# Antibody variants against human FDXACB1

The target is human ferredoxin-fold anticodon-binding domain-containing protein 1 (FDXACB1).

Target sequence: LYPPCYVHDVSFWIDQKKGFDELEFHTVARAVSQDTIISIQFLSRFQHPKTQQVSLCYRLTYQTCDKALTQQQVASMQSQFRKEIQQHLYVIPR

Starting antibody Fv, numbered sequentially along each chain: VH: QVQLVQSGAEVKKPGATVKISCKVSGYTFDDYYMHWVQQAPGKGLEWMGRVDPEDGETKYDPKFQGRVTITADTSTDTAYMELSSLRSEDTAVYYCARDYYPDISYRRYFDYWGQGTLVTVSS VL: DIVMTQSPDSLAVSLGERATINCKSSQSVLYHADNKNYLAWYQQKPGQPPKLLIYYASTRESGVPDRFSGSGSGTDFTLTISSLQAEDVAVYYCQQYHQHPTFGQGTKLEQL

Folding the sequences together gives this model.
Amino acid sequence: LYPPCYVHDVSFWIDQKKGFDELEFHTVARAVSQDTIISIQFLSRFQHPKTQQVSLCYRLTYQTCDKALTQQQVASMQSQFRKEIQQHLYVIPR
Amino acid sequence: QVQLVQSGAEVKKPGATVKISCKVSGYTFDDYYMHWVQQAPGKGLEWMGRVDPEDGETKYDPKFQGRVTITADTSTDTAYMELSSLRSEDTAVYYCARDYYPDISYRRYFDYWGQGTLVTVSS
Amino acid sequence: DIVMTQSPDSLAVSLGERATINCKSSQSVLYHADNKNYLAWYQQKPGQPPKLLIYYASTRESGVPDRFSGSGSGTDFTLTISSLQAEDVAVYYCQQYHQHPTFGQGTKLEQL
Repeated sequence: LYPPCYVHDVSFWIDQKKGFDELEFHTVARAVSQDTIISIQFLSRFQHPKTQQVSLCYRLTYQTCDKALTQQQVASMQSQFRKEIQQHLYVIPR
Repeated sequence: QVQLVQSGAEVKKPGATVKISCKVSGYTFDDYYMHWVQQAPGKGLEWMGRVDPEDGETKYDPKFQGRVTITADTSTDTAYMELSSLRSEDTAVYYCARDYYPDISYRRYFDYWGQGTLVTVSS
Repeated sequence: DIVMTQSPDSLAVSLGERATINCKSSQSVLYHADNKNYLAWYQQKPGQPPKLLIYYASTRESGVPDRFSGSGSGTDFTLTISSLQAEDVAVYYCQQYHQHPTFGQGTKLEQL
């Protein structure tokens, strides 16, 4: 039996003056998921041509070693992660 | 043309408070973070914290959290660092330093520095 | 905290010779969103504040002579002075700014 693996992307606008703390982003991900997020991959940077706002996109991979995650559990973690980054980082989730 | 001019040296007793000023000229004060850095005699540089002069938001290193207060007065283009409950190990030169902008990251490298303010803590 | 370790602690170099200072971070200072290493080098002479020499690991600040160069990536970085001048006698610090700033302990460069 193989534990299921779930992939979710998160994208968000950053505050270019305050900056985006990439290391704190990883810390929040590990804390919210209790280390269930095993991979965080930077995917892309987008600068809006009119507003000049910058968004970043990261790919999160959820998996455990010994018990199956459900889609509902992962969705809950992803939802909480989106809230936590808005609260702890200078970002607005998209 | 950018200048950061700090207030003069101070001698304090243990348990006292010191407040150092850093007056800027030659750039728009509101646009850049102002940082404070400690350098004890014969030792390296240690970041204390910073303020965003635009909105007053601060961040402090845990080593100084609870004892340091960093503020900015945009009407006078002056930043302040206040360190309370002084100890002998707080004897150091204190620098204000401006960070570089713009950047997409959480950035804190320093392109201009004040001349330094020596604070001596002795009984 | 990201711990920054410099080597050597002190260095004596003859005028016109090459000086090399190493800096190692306890974790990567590569910022993935812009693919840049968030590392700076400073020069500090006695009684003076530090002066910025290099940022993004290898970019010279305006007004810094060409003999200063920075290299490296990730966790291992080097400051090189290609031909030492008398005015280069100073203490040199590396600093990461990938998170809250931390500095190396400094390298004292002396004229041999």

All structures and shifts in binding described here are computed predictions, not measurements.

1. Q: Heavy R107 has no steady contact with the target, while light A33 rests against target F42 and L56. What happens with heavy R107Y and light A33E together?

A: Predicted binding is about the same, so the starting design remains the reference, the best design so far on which each mutant is built. Heavy Y107 also lacks a steady contact. Light E33 touches target F42 and hydrogen-bonds to Y58, but sits near the like charge of E22. Elsewhere, heavy D103 gains a salt bridge to target R45, while light Y31 and H32 lose hydrogen bonds. The gains and losses may cancel.

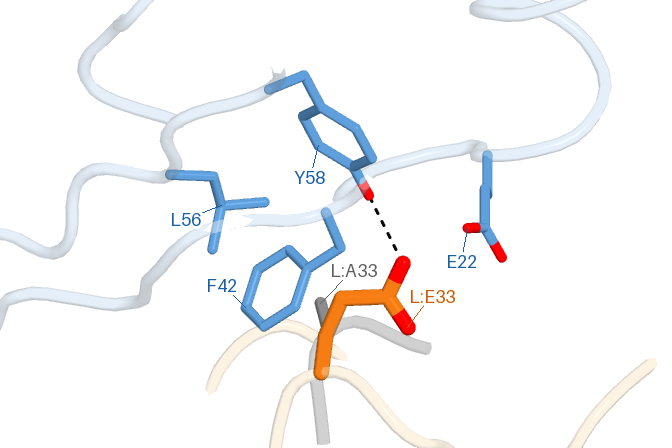
Light A33E with target E22, F42, L56 and Y58, showing the old side chain in gray, the new in orange and the target's residues in blue. Each close-up shows one of several predicted models, with close polar atoms joined by dashes; some don't hold up in repeat predictions, and the text doesn't count them.

2. Q: Heavy Y101 lies against target K17, and heavy R107 has no lasting partner on the target. How does a mutant with heavy Y101H and R107H fare?

A: It is a far poorer predicted binder, and the reference stays. The mutant cannot be placed reliably on the target, so its contacts offer no explanation. Losing the tyrosine's packing against target K17 may matter, but neither change is tested alone.

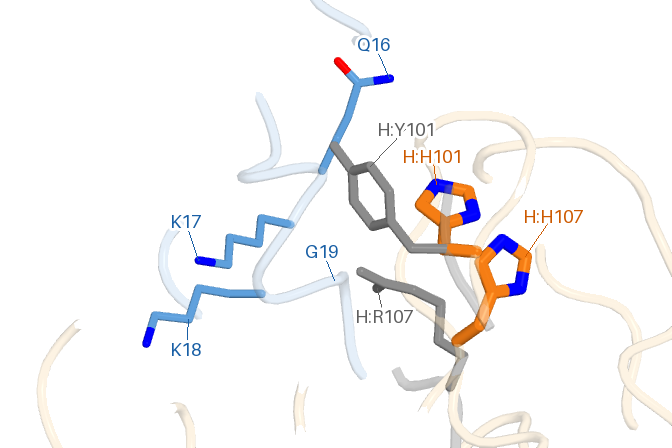
Heavy Y101H and R107H with target Q16, K17, K18 and G19.

3. Q: Heavy S105 only grazes target G19 and F20, as light Q27 does target L23. What comes of heavy S105L with light Q27V?

A: The pair is expected to help, and both changes enter the reference. Heavy L105 packs against target L56, while light V27 remains at the fringe of target L23. Other new contacts include a hydrogen bond from light Q99 to target D21. Covering a hydrophobic patch with leucine is a plausible reason for the gain, though the credit cannot be assigned to either change alone.

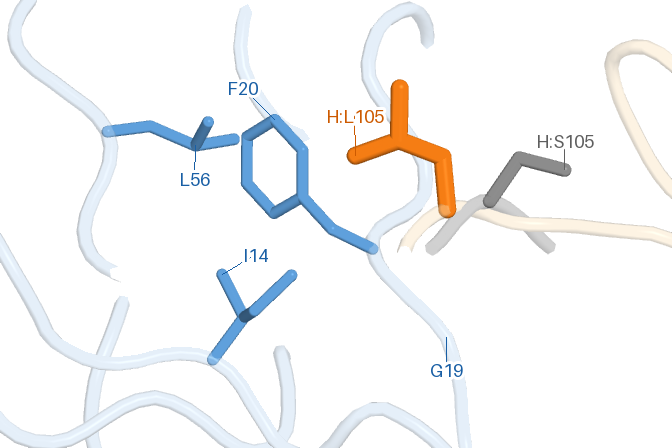
Heavy S105L with target I14, G19, F20 and L56.

4. Q: Light Q99 now hydrogen-bonds to target D21 and lies against both D21 and L23. What does light Q99W do?

A: Predicted binding is much weaker, and the change is dropped. No trustworthy bound arrangement emerges from which to read contacts. The large, rigid indole may not fit this part of the light CDR3 loop.

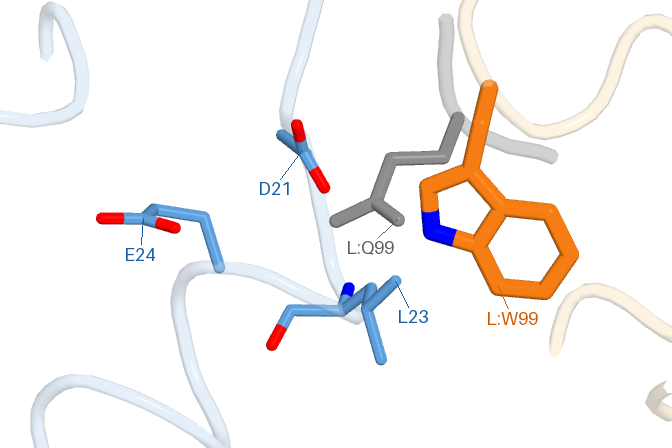
Light Q99W with target D21, L23 and E24.

5. Q: Heavy I104, in CDR3, touches target Q16, R45 and V54. What is the effect of heavy I104E?

A: The change is expected to hurt, so the reference keeps isoleucine. The glutamate only brushes target Q16 and forms no salt bridge with R45. Heavy Y33, Y101 and Y106 lose packing contacts, although heavy R107 gains hydrogen bonds to the target backbone. An unpaired carboxylate probably prefers water to the surface that isoleucine covers.

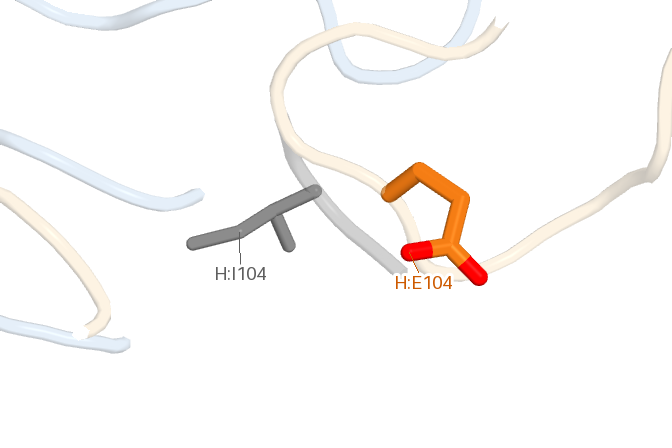
Heavy I104E, with the reference overlaid on the mutant's pose and no target residue near enough to draw.

6. Q: The reference still has light Q99, touching target L23 and hydrogen-bonded to D21. How does light Q99A compare?

A: This mutant is a poorer predicted binder and is set aside. Alanine loses target D21 and hardly reaches L23. Heavy Y33 and E57 also lose packing contacts. The methyl group seems to offer nothing in return for the glutamine's interactions.

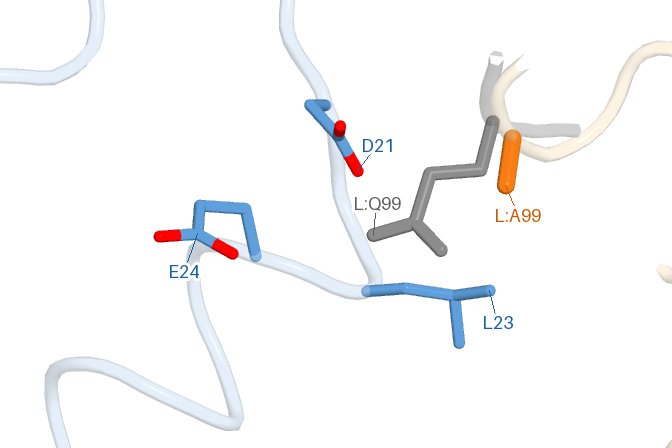
Light Q99A beside target D21, L23 and E24.

7. Q: Starting from the same light Q99, with its contacts to target D21 and L23, how does light Q99G compare?

A: Predicted binding is stronger, and this mutant becomes the reference. Glycine also loses target D21 and only skims L23, so the contacts do not explain the gain. Since alanine and tryptophan both fare worse than glutamine, the loop may benefit from a backbone shape that glycine adopts more easily.

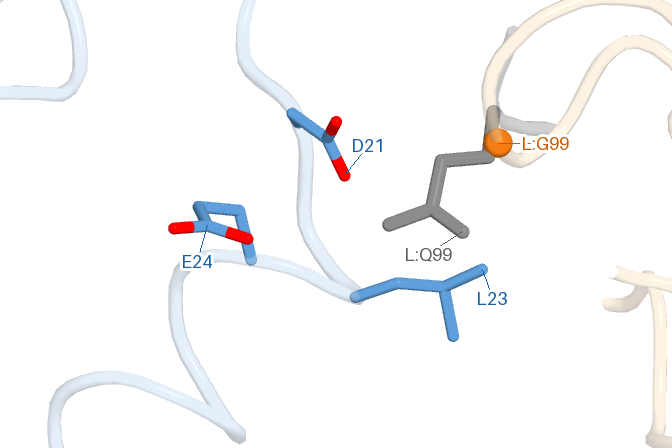
Light Q99G beside target D21, L23 and E24.

8. Q: Light A33, in CDR1, sits against target F42 and L56, and its backbone hydrogen-bonds to target E22. What follows from light A33R?

A: It is expected to hurt badly, and alanine stays. The prediction settles on no reliable complex. Although the acidic target E22 is nearby, a long, positively charged side chain may be hard to accommodate against this hydrophobic patch.

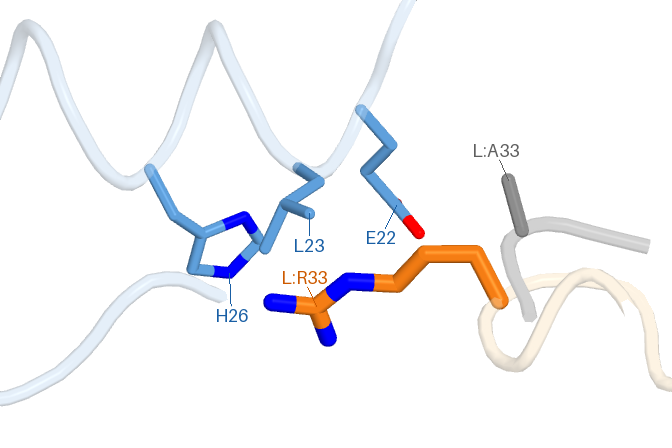
Light A33R with target E22, L23 and H26, the reference overlaid on the mutant's pose.

9. Q: Light A33F puts an aromatic ring where alanine meets target F42 and L56. What is the result?

A: The mutant is a much poorer predicted binder and is not kept. Phenylalanine reaches target F20 as well as F42 and L56, but elsewhere heavy R50 comes close to the like charge of target K18. The ring's bulk may shift the whole antibody, so added local contact need not mean a better fit.

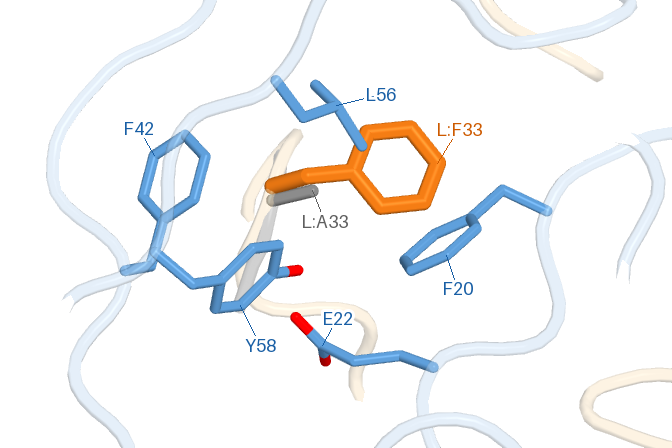
Light A33F with target F20, E22, F42, L56 and Y58.

10. Q: Light H32 lies against target E22 and hydrogen-bonds to it through both backbone and side chain. What does light H32N do?

A: Predicted binding is essentially unchanged, and the reference keeps histidine. Asparagine makes the same kinds of contact with target E22, which suggests that its amide can stand in for the ring. New hydrogen bonds from heavy CDR3 to target Q16 and K17 bring no clear advantage.

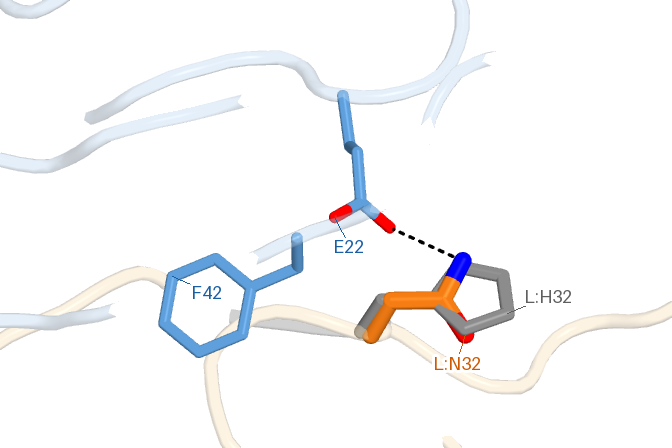
Light H32N with target E22 and F42.

11. Q: Light A33 still touches target F42 and L56, with its backbone bonded to target E22. How does light A33P fare?

A: It is a better predicted binder and becomes the reference. Proline keeps the packing and, lacking an amide hydrogen, gives up the bond to target E22, while its backbone accepts one from target R45. Light H32 now touches target F42, and heavy D103 and R108 gain hydrogen bonds. The compact ring probably steadies the loop without the bulk of arginine or phenylalanine.

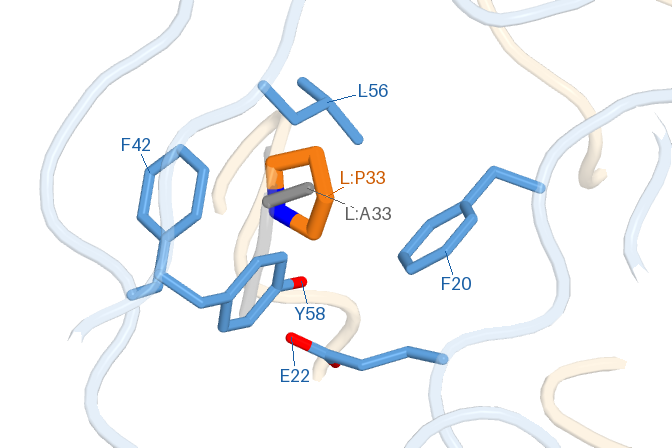
Light A33P with target F20, E22, F42, L56 and Y58.

12. Q: Heavy Y33, in CDR1, lies along target K18 and hydrogen-bonds to its backbone. What happens with heavy Y33D?

A: Predicted binding is far weaker, so tyrosine stays. Aspartate forms a salt bridge with target K17 but gives up K18, and heavy D30 and E54 lose their bonds to target K17. With several acids already around these lysines, another probably competes for them while sacrificing the ring's packing.

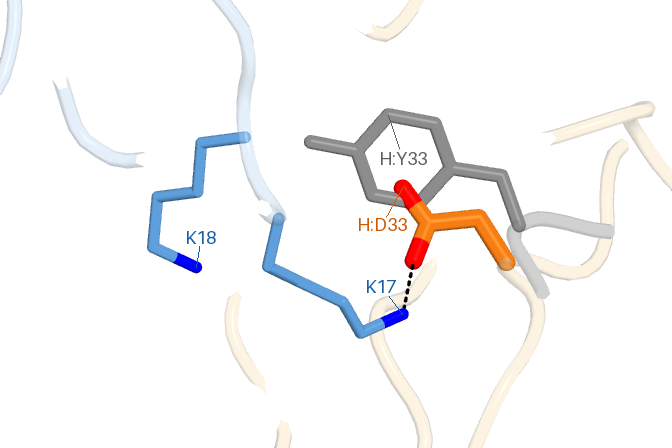
Heavy Y33D with target K17 and K18.

13. Q: Heavy D52, in CDR2, forms salt bridges with target K17 and K18. What is the effect of heavy D52W?

A: It is expected to make little difference, and the reference stands. Tryptophan packs against both lysines. Heavy E54 and E57 lose salt bridges, while new ones join heavy D31 to target K17 and heavy K59 to target E24. Packing and rearranged charge pairs appear to offset the losses.

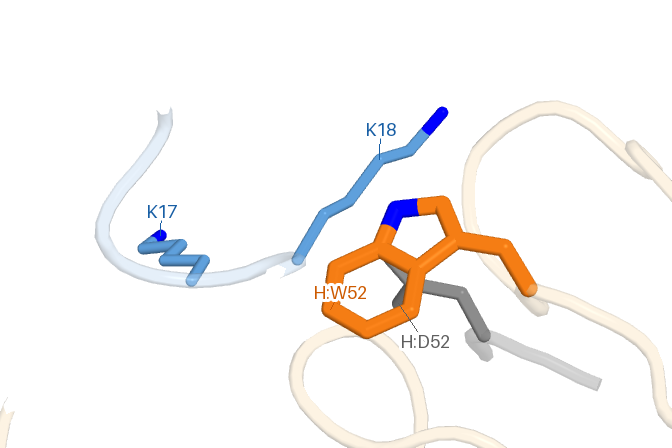
Heavy D52W with target K17 and K18.

14. Q: Light P33 rests on target F42 and L56, and its backbone hydrogen-bonds to target R45. What comes of light P33Y?

A: The change is expected to hurt greatly, and proline is retained. Tyrosine touches target F20, F42 and L56 but loses the bond to R45, and light Y31 no longer packs against target F20. As with phenylalanine, a large ring here seems to disturb the surrounding interface.

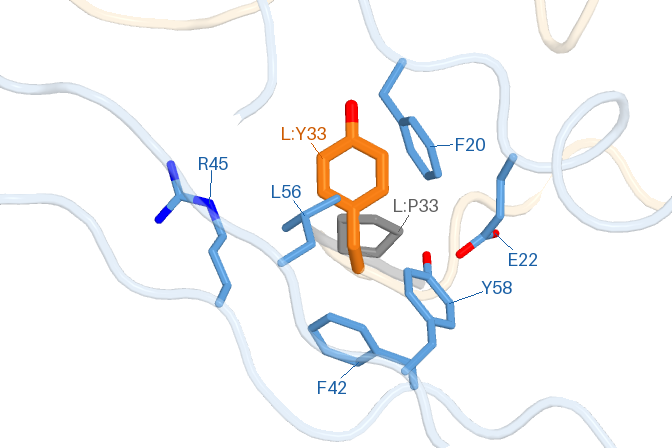
Light P33Y with target F20, E22, F42, R45, L56 and Y58.

The best design overall is mutant 11, which carries heavy S105L and light Q27V, A33P and Q99G. It is a far better predicted binder than the start, and its interface is modelled with confidence.

Final sequence: VH: QVQLVQSGAEVKKPGATVKISCKVSGYTFDDYYMHWVQQAPGKGLEWMGRVDPEDGETKYDPKFQGRVTITADTSTDTAYMELSSLRSEDTAVYYCARDYYPDILYRRYFDYWGQGTLVTVSS VL: DIVMTQSPDSLAVSLGERATINCKSSVSVLYHPDNKNYLAWYQQKPGQPPKLLIYYASTRESGVPDRFSGSGSGTDFTLTISSLQAEDVAVYYCQQYHGHPTFGQGTKLEQL

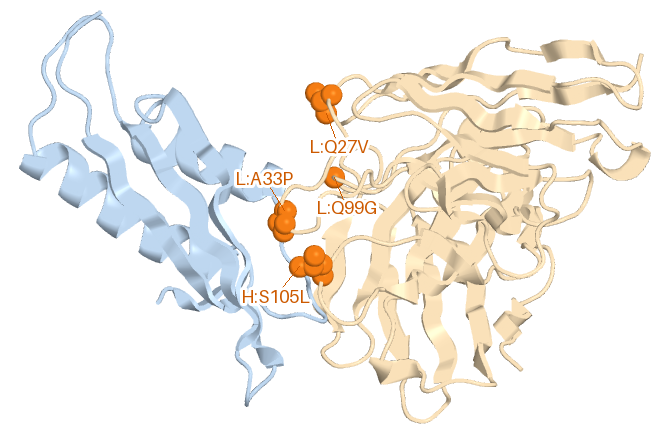
The whole final complex, with the target in pale blue, the antibody in pale orange and the side chains that differ from the start as orange spheres.

The predictions favor a binder that surrounds target K17 and K18 with both acids (heavy D52, E54, D55 and E57) and aromatic rings (heavy Y33 and Y101). Tryptophan is tolerated at heavy 52, but aspartate is strongly disfavored at heavy 33. Isoleucine is preferred to glutamate at heavy 104, and heavy L105 is favored together with light V27, though none of these keeps a steady contact in the final model.

On the light chain, the predictions favor Y31 against target F20, a hydrogen-bonding histidine or asparagine at 32 for target E22, and H98 against target L23. Light 33, facing target F42 and L56, does best with a compact proline, and light 99 with glycine, followed by glutamine. The choices to avoid are arginine or large aromatics at light 33, tryptophan or alanine at light 99, and histidines placed together at heavy 101 and 107.